# Substitutions in a nanobody designed against a histone H3 lysine-79 methyltransferase

The target was the H3 lysine-79 specific histone-lysine N-methyltransferase of Chloropicon roscoffensis.

Target sequence: MERAFSDLDRDAGLEIAERSHQARQRVQGSSYFYGELDLKAQLEVLARAGARKGGVFVDLGSGLGKMVLAAALPGVFSECRGVEILPELHESAVKARGALLADLAGRGLPPPSEVSLRCGDMLREESVADADVVFVFATCFPPEVMSSLETKLSEEMRRGARLVLVSKQLAGCCADFVPFGDNNGYLSVGQTHSKWNLDCFFYVRA

Starting nanobody, numbered sequentially along the chain: QVQLVETGGGLVQPGGSLRLSCTASGFTFSNPLATWYRQAPGKQRELVAVISLKNGKTNYTDSVRGRFTISRDNTKNMVYLQMNSLKPEDTAVYYCNVHGVDSWGQGTQVTVSS

Structure prediction before any mutation:
């Protein structure tokens, strides 16, 4: 455990949040970004995860692409990737990406980070070895999926990379992942259409 | 509600040893990681050691590796930090925590001074 846990990315995280806020004020509608996490929650997750400028963001089980597009909007990452096994969700994410790109271009706004979306099995068909931030909305994942995911992340993620898990904690790979950032790597965040908060767990690959 | 109580701190000479204890009550039953942090005056709180409450695997910050040992007793709901070969730079308030807990105990002061 070598890095000072908050020193790399506080400024980058604040810049991400500021740029995202400004860009969203300029686009028509917000349907590209709002999913299970509300706007404040998305910004807080991005700020807390932090990342090196020019790093790679990966969303495993990306669904409708809401978080991938939110991460891409500020243009800080070199690439934001999403992997989703359900074709309908993947296809909807592709349409949302196209709509966002067209909206930004039509307004003369800066392009977002490159967004790469794939339809596939996140456990078998997507490497995270190059990722600086891996995000997983794990609320509905059963224990066997979580176990396979933990093994994959331990084997593939490089030292210093950040992991964000929503609703679930890693169960058994403590030697490879340690809590990261403020409040022992824990944050309670809001949802778009629920009064109940979600738990976010932040780790760094040791 | 989770309560965290750290004990076992004190004044010790360089090269000495201390054993810290952490009692946690009111756990939600799925918390998998326990941690020790320390905070020296004027510095940020830093992670010292981690243990999996499920399988006992551990990790340490480089400055304490080989000198400190984190351990657990799940039947007593206790986490320990054995600190050997203590140095003046280990002087700090030590805190335990459990991942997913949104509160902190008062900590226990460790002072290493000749």
């Amino acid at each position: 455990m070598e890095r000072a846990f908050s020193d790399l990315d506080r400024d980058a995280g604040l810049e991400i949040a500021e740029r995202s806020h400004q860009a969203r004020q300029r686009v028509q509608g917000s349907s590209y970004f709002y999913g299970e996490l509300d706007l404040k929650a998305q910004l807080e997750v991005l700020a807390r995860a932090g990342a090196r400028k020019g790093g790679v963001f990966v969303d495993l089980g990306s669904g409708l692409g809401k978080m991938v597009l939110a991460a891409a909007l500020p243009g800080v990452f070199s690439e934001c990737r999403g992997v989703e096994i359900l074709p309908e969700l993947h296809e909807s994410a592709v349409k949302a990406r196209g709509a966002l790109l067209a909206d930004l271009a039509g307004r003369g706004l800066p392009p977002p980070s490159e967004v790469s979306l794939r339809c596939g099995d996140m456990l078998r068909e997507e490497s995270v070895a190059d990722a600086d931030v891996v995000f997983v909305f794990a609320t509905c994942f059963p224990p066997e999926v979580m176990s396979s995911l933990e093994t994959k992340l331990s084997e593939e993620m490089r030292r210093g990379a950040r992991l964000v898990l929503v609703s679930k904690q890693l169960a058994g790979c403590c030697a490879d992942f340690v809590p990261f950032g403020d409040n022992n790597g824990y944050l309670s965040v809001g949802q778009t259409h629920s009064k109940w908060n979600l738990d976010c767990f932040f780790y760094v690959r040791a | 509600q989770v309560q965290l109580v750290e004990t076992g701190g004190g004044l010790v000479q360089p090269g000495g040893s201390l054993r810290l204890s952490c009692t946690a009550s009111g756990f939600t039953f799925s918390n998998p990681l326990a941690t020790w942090y320390r905070q020296a005056p004027g510095k940020q709180r830093e992670l010292v050691a981690v243990i999996s409450l499920k399988n006992g695997k551990t990790n340490y910050t480089d400055s304490v590796r080989g000198r400190f040992t984190i351990s657990r007793d799940n039947t007593k709901n206790m986490v320990y930090l054995q600190m050997n070969s203590l140095k003046p730079e280990d002087t700090a308030v030590y805190y335990c925590n459990v991942h997913g807990v949104d509160s902190w105990g008062q900590g226990t002061q460790v002072t290493v001074s000749s």

All structures, and all gains, losses and unchanged outcomes in binding, were computed rather than measured.

## D102P

Binder residue D102, in CDR3, hydrogen-bonded to target N183 and rested against target Y186. With D102P, the binder was predicted to rank far below the parent sequence, here the starting nanobody. The complex could not be modelled reliably. Proline lacks a backbone NH and restricts backbone rotation, which may have distorted CDR3.

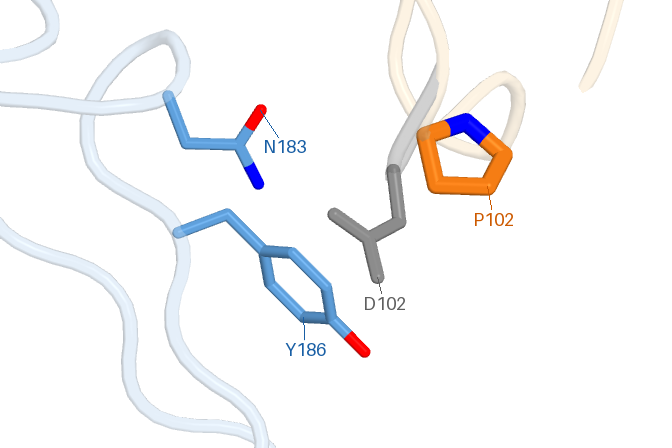
D102P overlaid on the parent complex near target N183 and Y186, with the old side chain gray, the new one orange and target residues blue. These views use one predicted model apiece and draw its polar contacts as dashes; some don't hold up in repeat predictions, and the text doesn't count them.

## V50I and N97T

Binder V50, in CDR2, lay against target V178, and binder N97, in CDR3, against target N184. Together, V50I and N97T produced much weaker predicted binding. No dependable arrangement of the complex emerged. The larger isoleucine may have crowded the hydrophobic contact, or the shorter threonine may have fitted poorly against target N184.

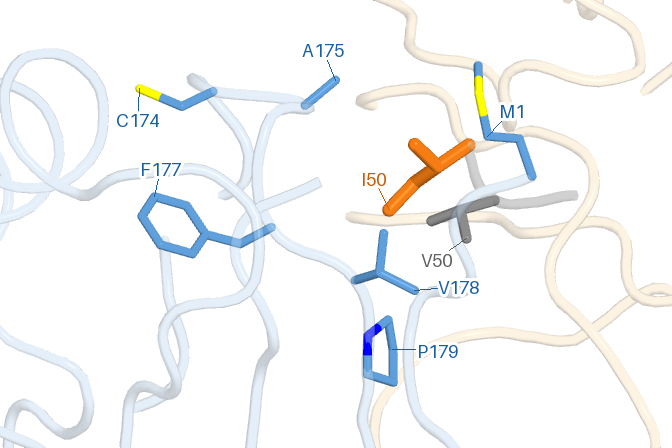
V50I beside target C174, A175, F177, V178 and P179.

## V101T

Binder V101, in CDR3, made only marginal contact with target N183. There was reason to expect that V101T strengthened binding, and this design became the parent sequence. T101 remained peripheral, grazing target N183 and Y186, but hydrogen bonds appeared from binder N97 to target N184 and from binder H99 to target Q169. Exchanging a methyl group for a hydroxyl may have suited these polar surroundings and helped the neighboring residues settle.

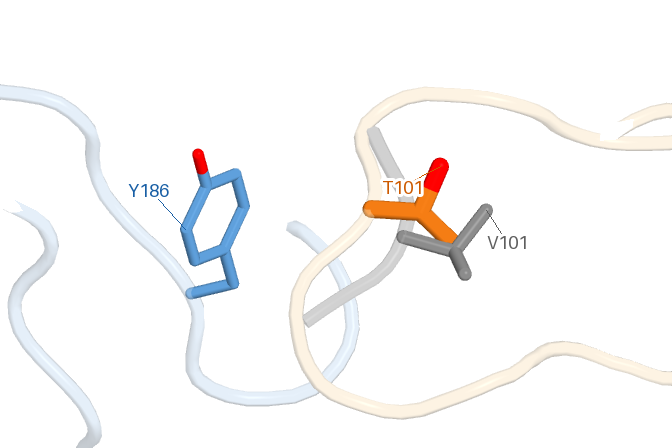
V101T beside target Y186.

## I51Q

Binder I51, in CDR2, only brushed target C174. I51Q was predicted to be highly unfavorable for binding. The binder could not be placed with confidence, and so slight an original contact did not explain the loss. This position usually faces the nanobody core, where a polar glutamine could have unsettled the support for CDR2.

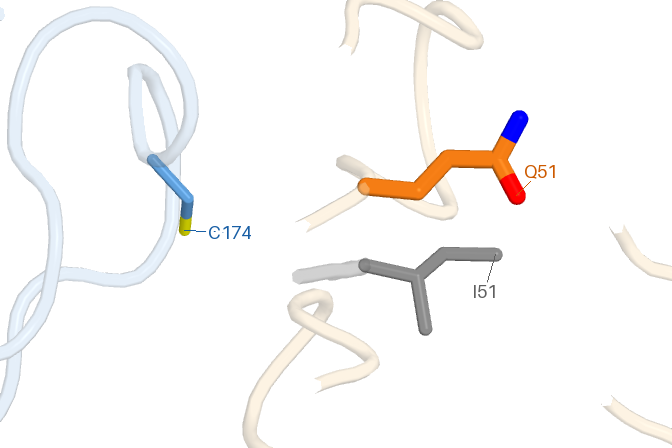
I51Q near target C174.

## N55Y and T101Y

Binder N55, in CDR2, lay against target G172 and hydrogen-bonded to its backbone, while binder T101 grazed target N183 and Y186. With N55Y and T101Y, the binder likely ranked far below the parent sequence.

Y55 rested on target A171 without the backbone bond, and Y101 lightly contacted target N183 and N184. Binder N31 gained contact with target A171, binder D62 a salt bridge to target R159, and binder V98 a backbone hydrogen bond to target N184. However, binder P32 lost its packing against target Q169, and target N184 lost its packing with binder T35 and its bond to binder N97. One or both bulky rings probably shifted the interface, at a cost the new contacts did not repay.

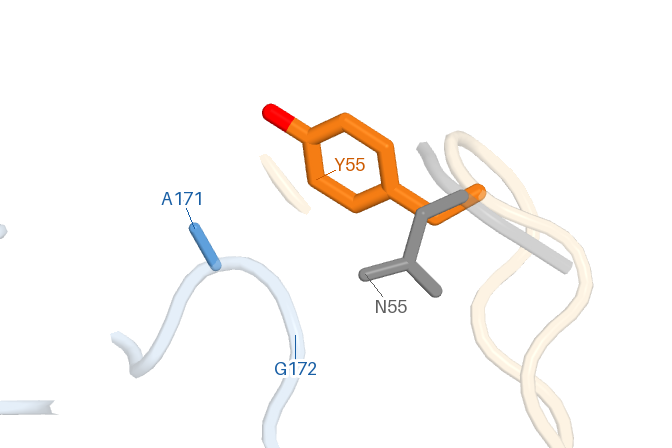
N55Y beside target A171 and G172.

## P32H and V98I

Binder P32, in CDR1, packed against target Q169, and binder V98, in CDR3, was in slight contact with target N184. P32H and V98I produced tighter predicted binding, and both entered the parent sequence.

H32 hydrogen-bonded to target Q169, which the proline side chain could not do, while I98 stayed marginal. Binder L33 gained packing against target A171, and binder S52 bonded to that residue's backbone. The contact of binder V50 with target V178 and the bond from binder H99 to target Q169 were lost. A closer fit along target Q169 to A171 may have accounted for the gain, although neither substitution was tested alone.

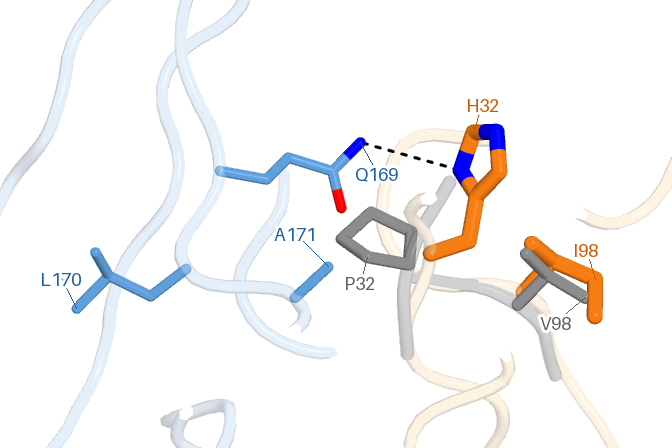
P32H and V98I, with target Q169, L170 and A171.

## G100I

Binder G100, in CDR3, lay at the fringe of target Q169, Y186 and F201. There was reason to expect that G100I made binding much weaker. Modelling gave no trustworthy complex. Glycine may have been needed here because it permits a tight backbone turn and takes up little room, whereas isoleucine is bulky and branched.

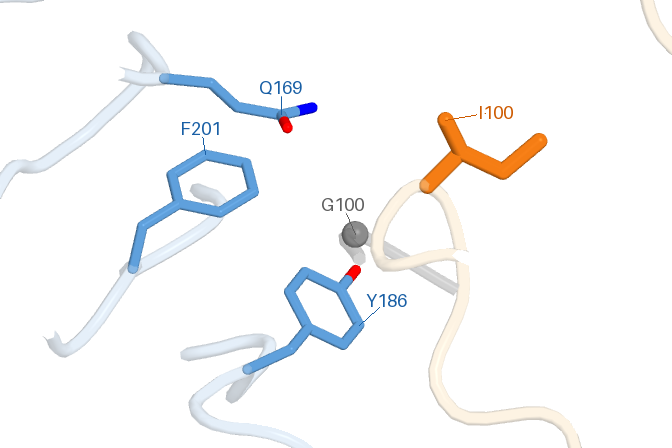
G100I overlaid on the parent complex near target Q169, Y186 and F201.

## K57R

Binder K57, in CDR2, made glancing contact with target G172 and C174. K57R was predicted to be about neutral for binding and was not carried forward. R57 made the same slight contacts, consistent with an edge position where one long, positively charged side chain could replace another.

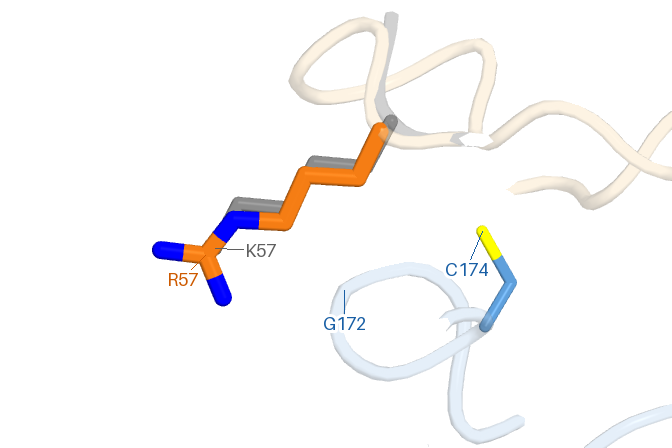
K57R near target G172 and C174.

## H99Y

Binder H99, in CDR3, nestled against target P179, N184, F201 and Y203 and hydrogen-bonded to the backbone of target N184 and G185. With H99Y, the binder was predicted to rank well below the parent sequence. Its position on the target became uncertain. Tyrosine was probably too large for this site and unable to position a polar group for the same backbone bonds.

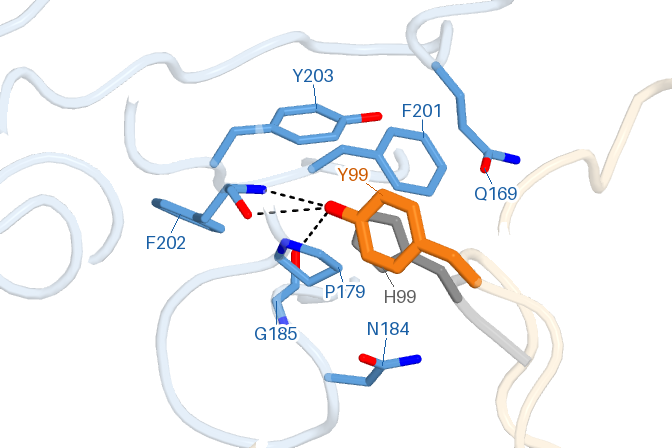
H99Y among target Q169, P179, N184, G185, F201, F202 and Y203.

## S52Q and K54R

In CDR2, binder S52 hydrogen-bonded to the backbone of target A171, and binder K54 just reached the same residue. S52Q with K54R produced markedly weaker computed binding. No reliable complex was obtained. Glutamine may have been too long for a bond that serine made at close range, though an effect of the arginine could not be excluded.

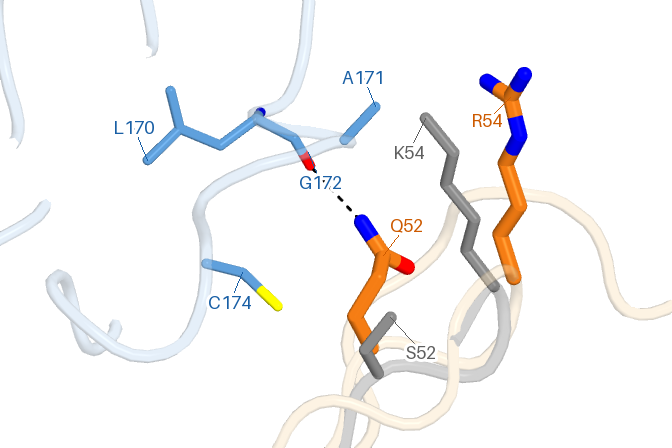
S52Q and K54R, with target L170, A171, G172 and C174.

## D102P

In the parent sequence now carrying H32, I98 and T101, binder D102 still bonded to target N183 and lay against target Y186. There was reason to expect that D102P greatly weakened binding in this background as well. This time a complex could be modelled: P102 kept the contact with target Y186 but not the hydrogen bond, and binder V50 regained contact with target V178. The lost bond may have contributed, but proline's constraint on the CDR3 backbone was again a plausible cause.

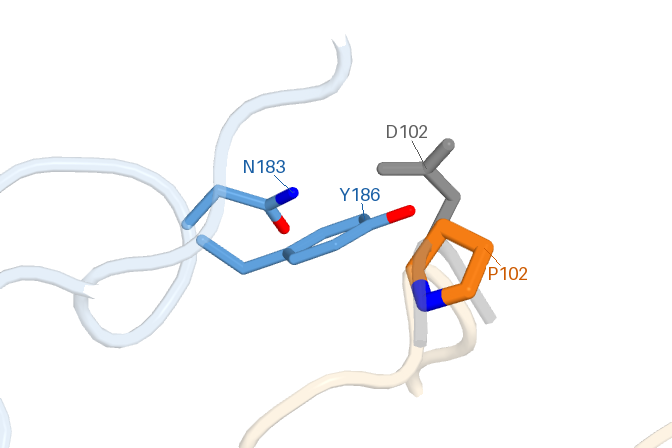
D102P beside target N183 and Y186.

## I98V and H99R

Binder I98 skimmed target N184, while binder H99 filled the site lined by target P179, F201 and Y203 and bonded to the backbone of target N184 and G185. The reversion I98V combined with H99R was predicted to be strongly unfavorable for binding. The binder had no well-defined placement. Since valine had been accommodated in earlier parent sequences, the likelier cause was arginine, a long, charged residue in a compact and partly hydrophobic site.

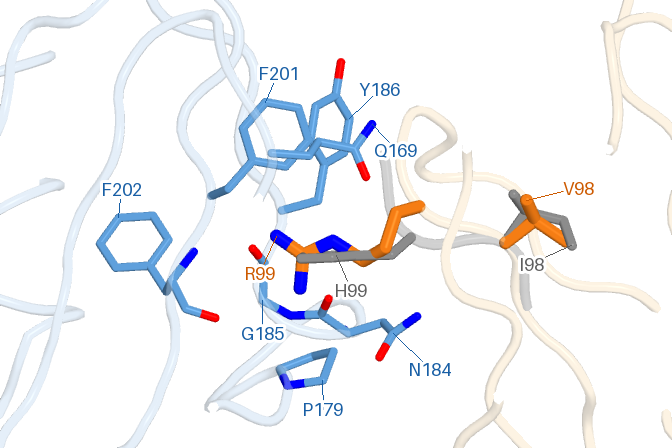
I98V and H99R overlaid on the parent complex, with target Q169, P179, N184, G185, Y186, F201 and F202.

## H99Q and D102S

Binder H99 held its two bonds to the backbone of target N184 and G185, and binder D102 engaged target N183 and Y186. With H99Q and D102S, the binder likely ranked above the parent sequence, and both substitutions were retained.

Q99 preserved the histidine's packing and both backbone bonds, and added a hydrogen bond to target Y203. S102 made only faint contact with target N183 and Y186. Glutamine has roughly the reach of histidine, and its flexible amide may have suited the site better, although the two substitutions were not separated. The bond from binder position 102 to target N183 was dispensable here, supporting a backbone explanation for the proline results.

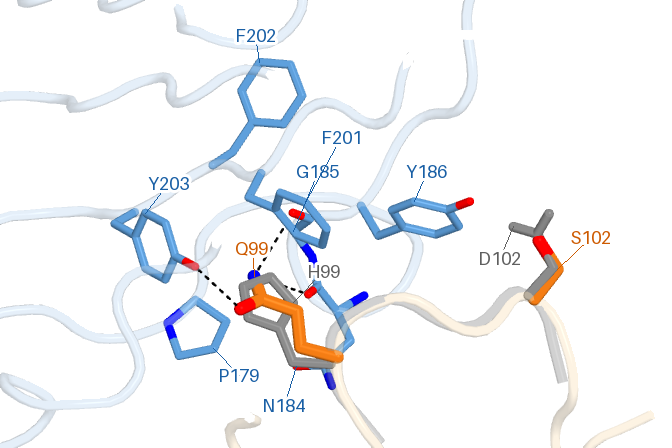
H99Q and D102S, with target P179, N184, G185, Y186, F201, F202 and Y203.

## T35R

Binder T35, in CDR1, sat against target N184 and hydrogen-bonded to it. T35R produced far weaker predicted binding. The complex could not be resolved with any certainty. Binder Y37, N97 and W104 also gathered around target N184, probably leaving no room for arginine.

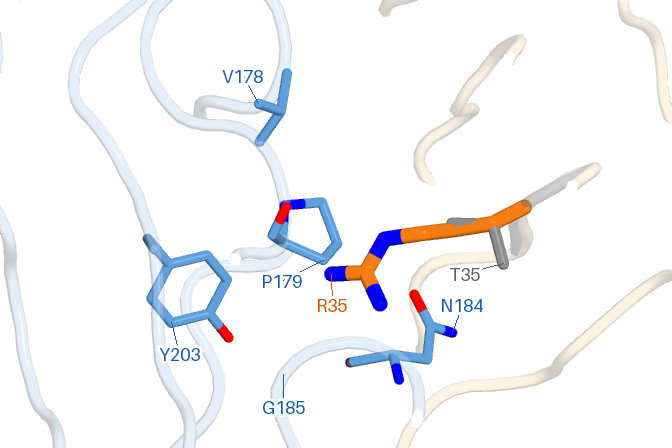
T35R overlaid on the parent complex near target V178, P179, N184, G185 and Y203.

## N31S and Q99P

Binder N31, in CDR1, lightly contacted target Q169 and A171. Binder Q99 bonded to target Y203 and to the backbone of target N184 and G185. There was reason to expect that N31S with Q99P made binding much weaker. No credible complex was found. Proline was the more probable cause, since it could supply none of these side-chain bonds and would stiffen CDR3.

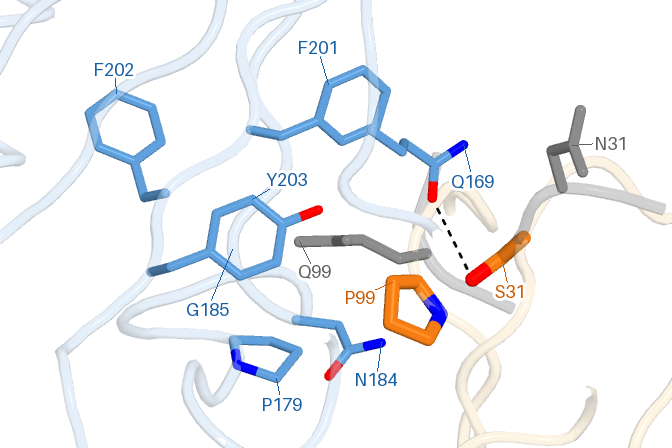
N31S and Q99P, with target Q169, P179, N184, G185, F201, F202 and Y203.

## L33M and V50M

Binder L33, in CDR1, packed against target A171, C174 and P179, and binder V50 against target C174 and V178. L33M with V50M was predicted to be very unfavorable for binding.

M33 lost the contact with target A171, whereas M50 additionally reached target P179 and binder K54 gained contact with target A171. Packing was also lost between binder T35 and target N184, and between binder N59 and target V178. The longer, more flexible methionines may have displaced their neighbors despite preserving the hydrophobic character of the patch.

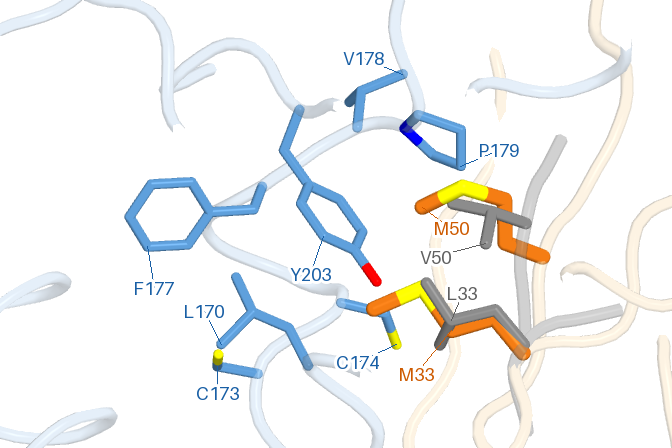
L33M and V50M, with target L170, C173, C174, F177, V178, P179 and Y203.

## K54I and N97H

Binder K54 lay at the edge of target A171 and G172, and binder N97 both packed against and hydrogen-bonded to target N184. With K54I and N97H, the binder was predicted to rank far below the parent sequence. Its docking could not be established. A histidine ring may have disrupted the close polar network around target N184, though isoleucine on the edge of CDR2 could also have contributed.

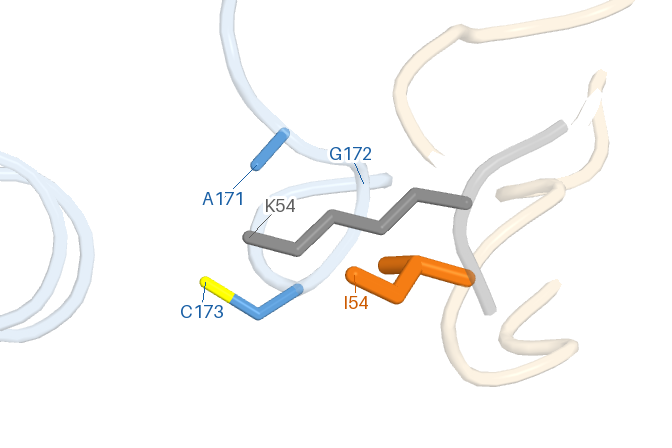
K54I near target A171, G172 and C173.

## Final sequence and interface preferences

The best design carried P32H, V98I, H99Q, V101T and D102S. It was predicted to bind far better than the starting nanobody, and its interface was modelled with confidence.

Final sequence: QVQLVETGGGLVQPGGSLRLSCTASGFTFSNHLATWYRQAPGKQRELVAVISLKNGKTNYTDSVRGRFTISRDNTKNMVYLQMNSLKPEDTAVYYCNIQGTSSWGQGTQVTVSS

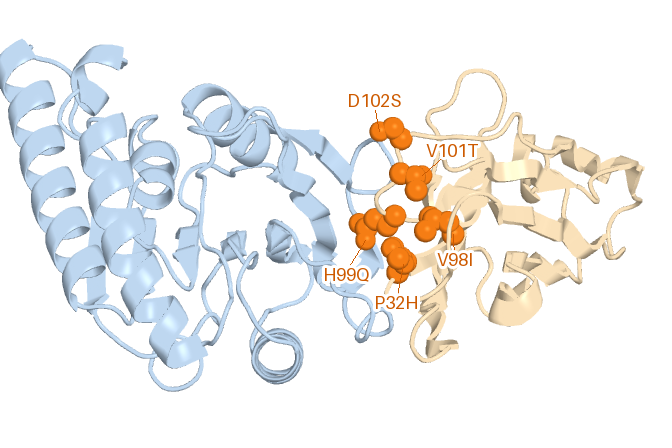
The whole final complex, with the target pale blue, the binder pale orange and side chains differing from the start as orange spheres.

The predictions favored a compact polar network around the target loop N183 to G185. Binder T35, Y37 and N97 hydrogen-bonded to target N184, and binder W104 to target N183. Binder position 99 suited a medium-sized side chain able to bond to the loop's backbone while fitting against target P179, F201 and Y203, with glutamine present in the best design.

Next to this network, the models favored modest aliphatic side chains, binder L33, L47 and V50, over the patch formed by target A171, C174, V178 and P179. Small polar residues, binder S52, N55 and N59, bonded to the backbone of target A171, G172, C174 and A175. At the periphery, threonine was preferred to valine at binder position 101, and position 57 accepted lysine or arginine.

The predictions argued against proline at binder position 102, tyrosine at 99, arginine at 35, isoleucine in place of G100 and glutamine in place of I51. Paired substitutions suggested, less conclusively, avoiding arginine or proline at binder position 99, replacement of N97, and larger side chains at 33, 50, 52 and 55.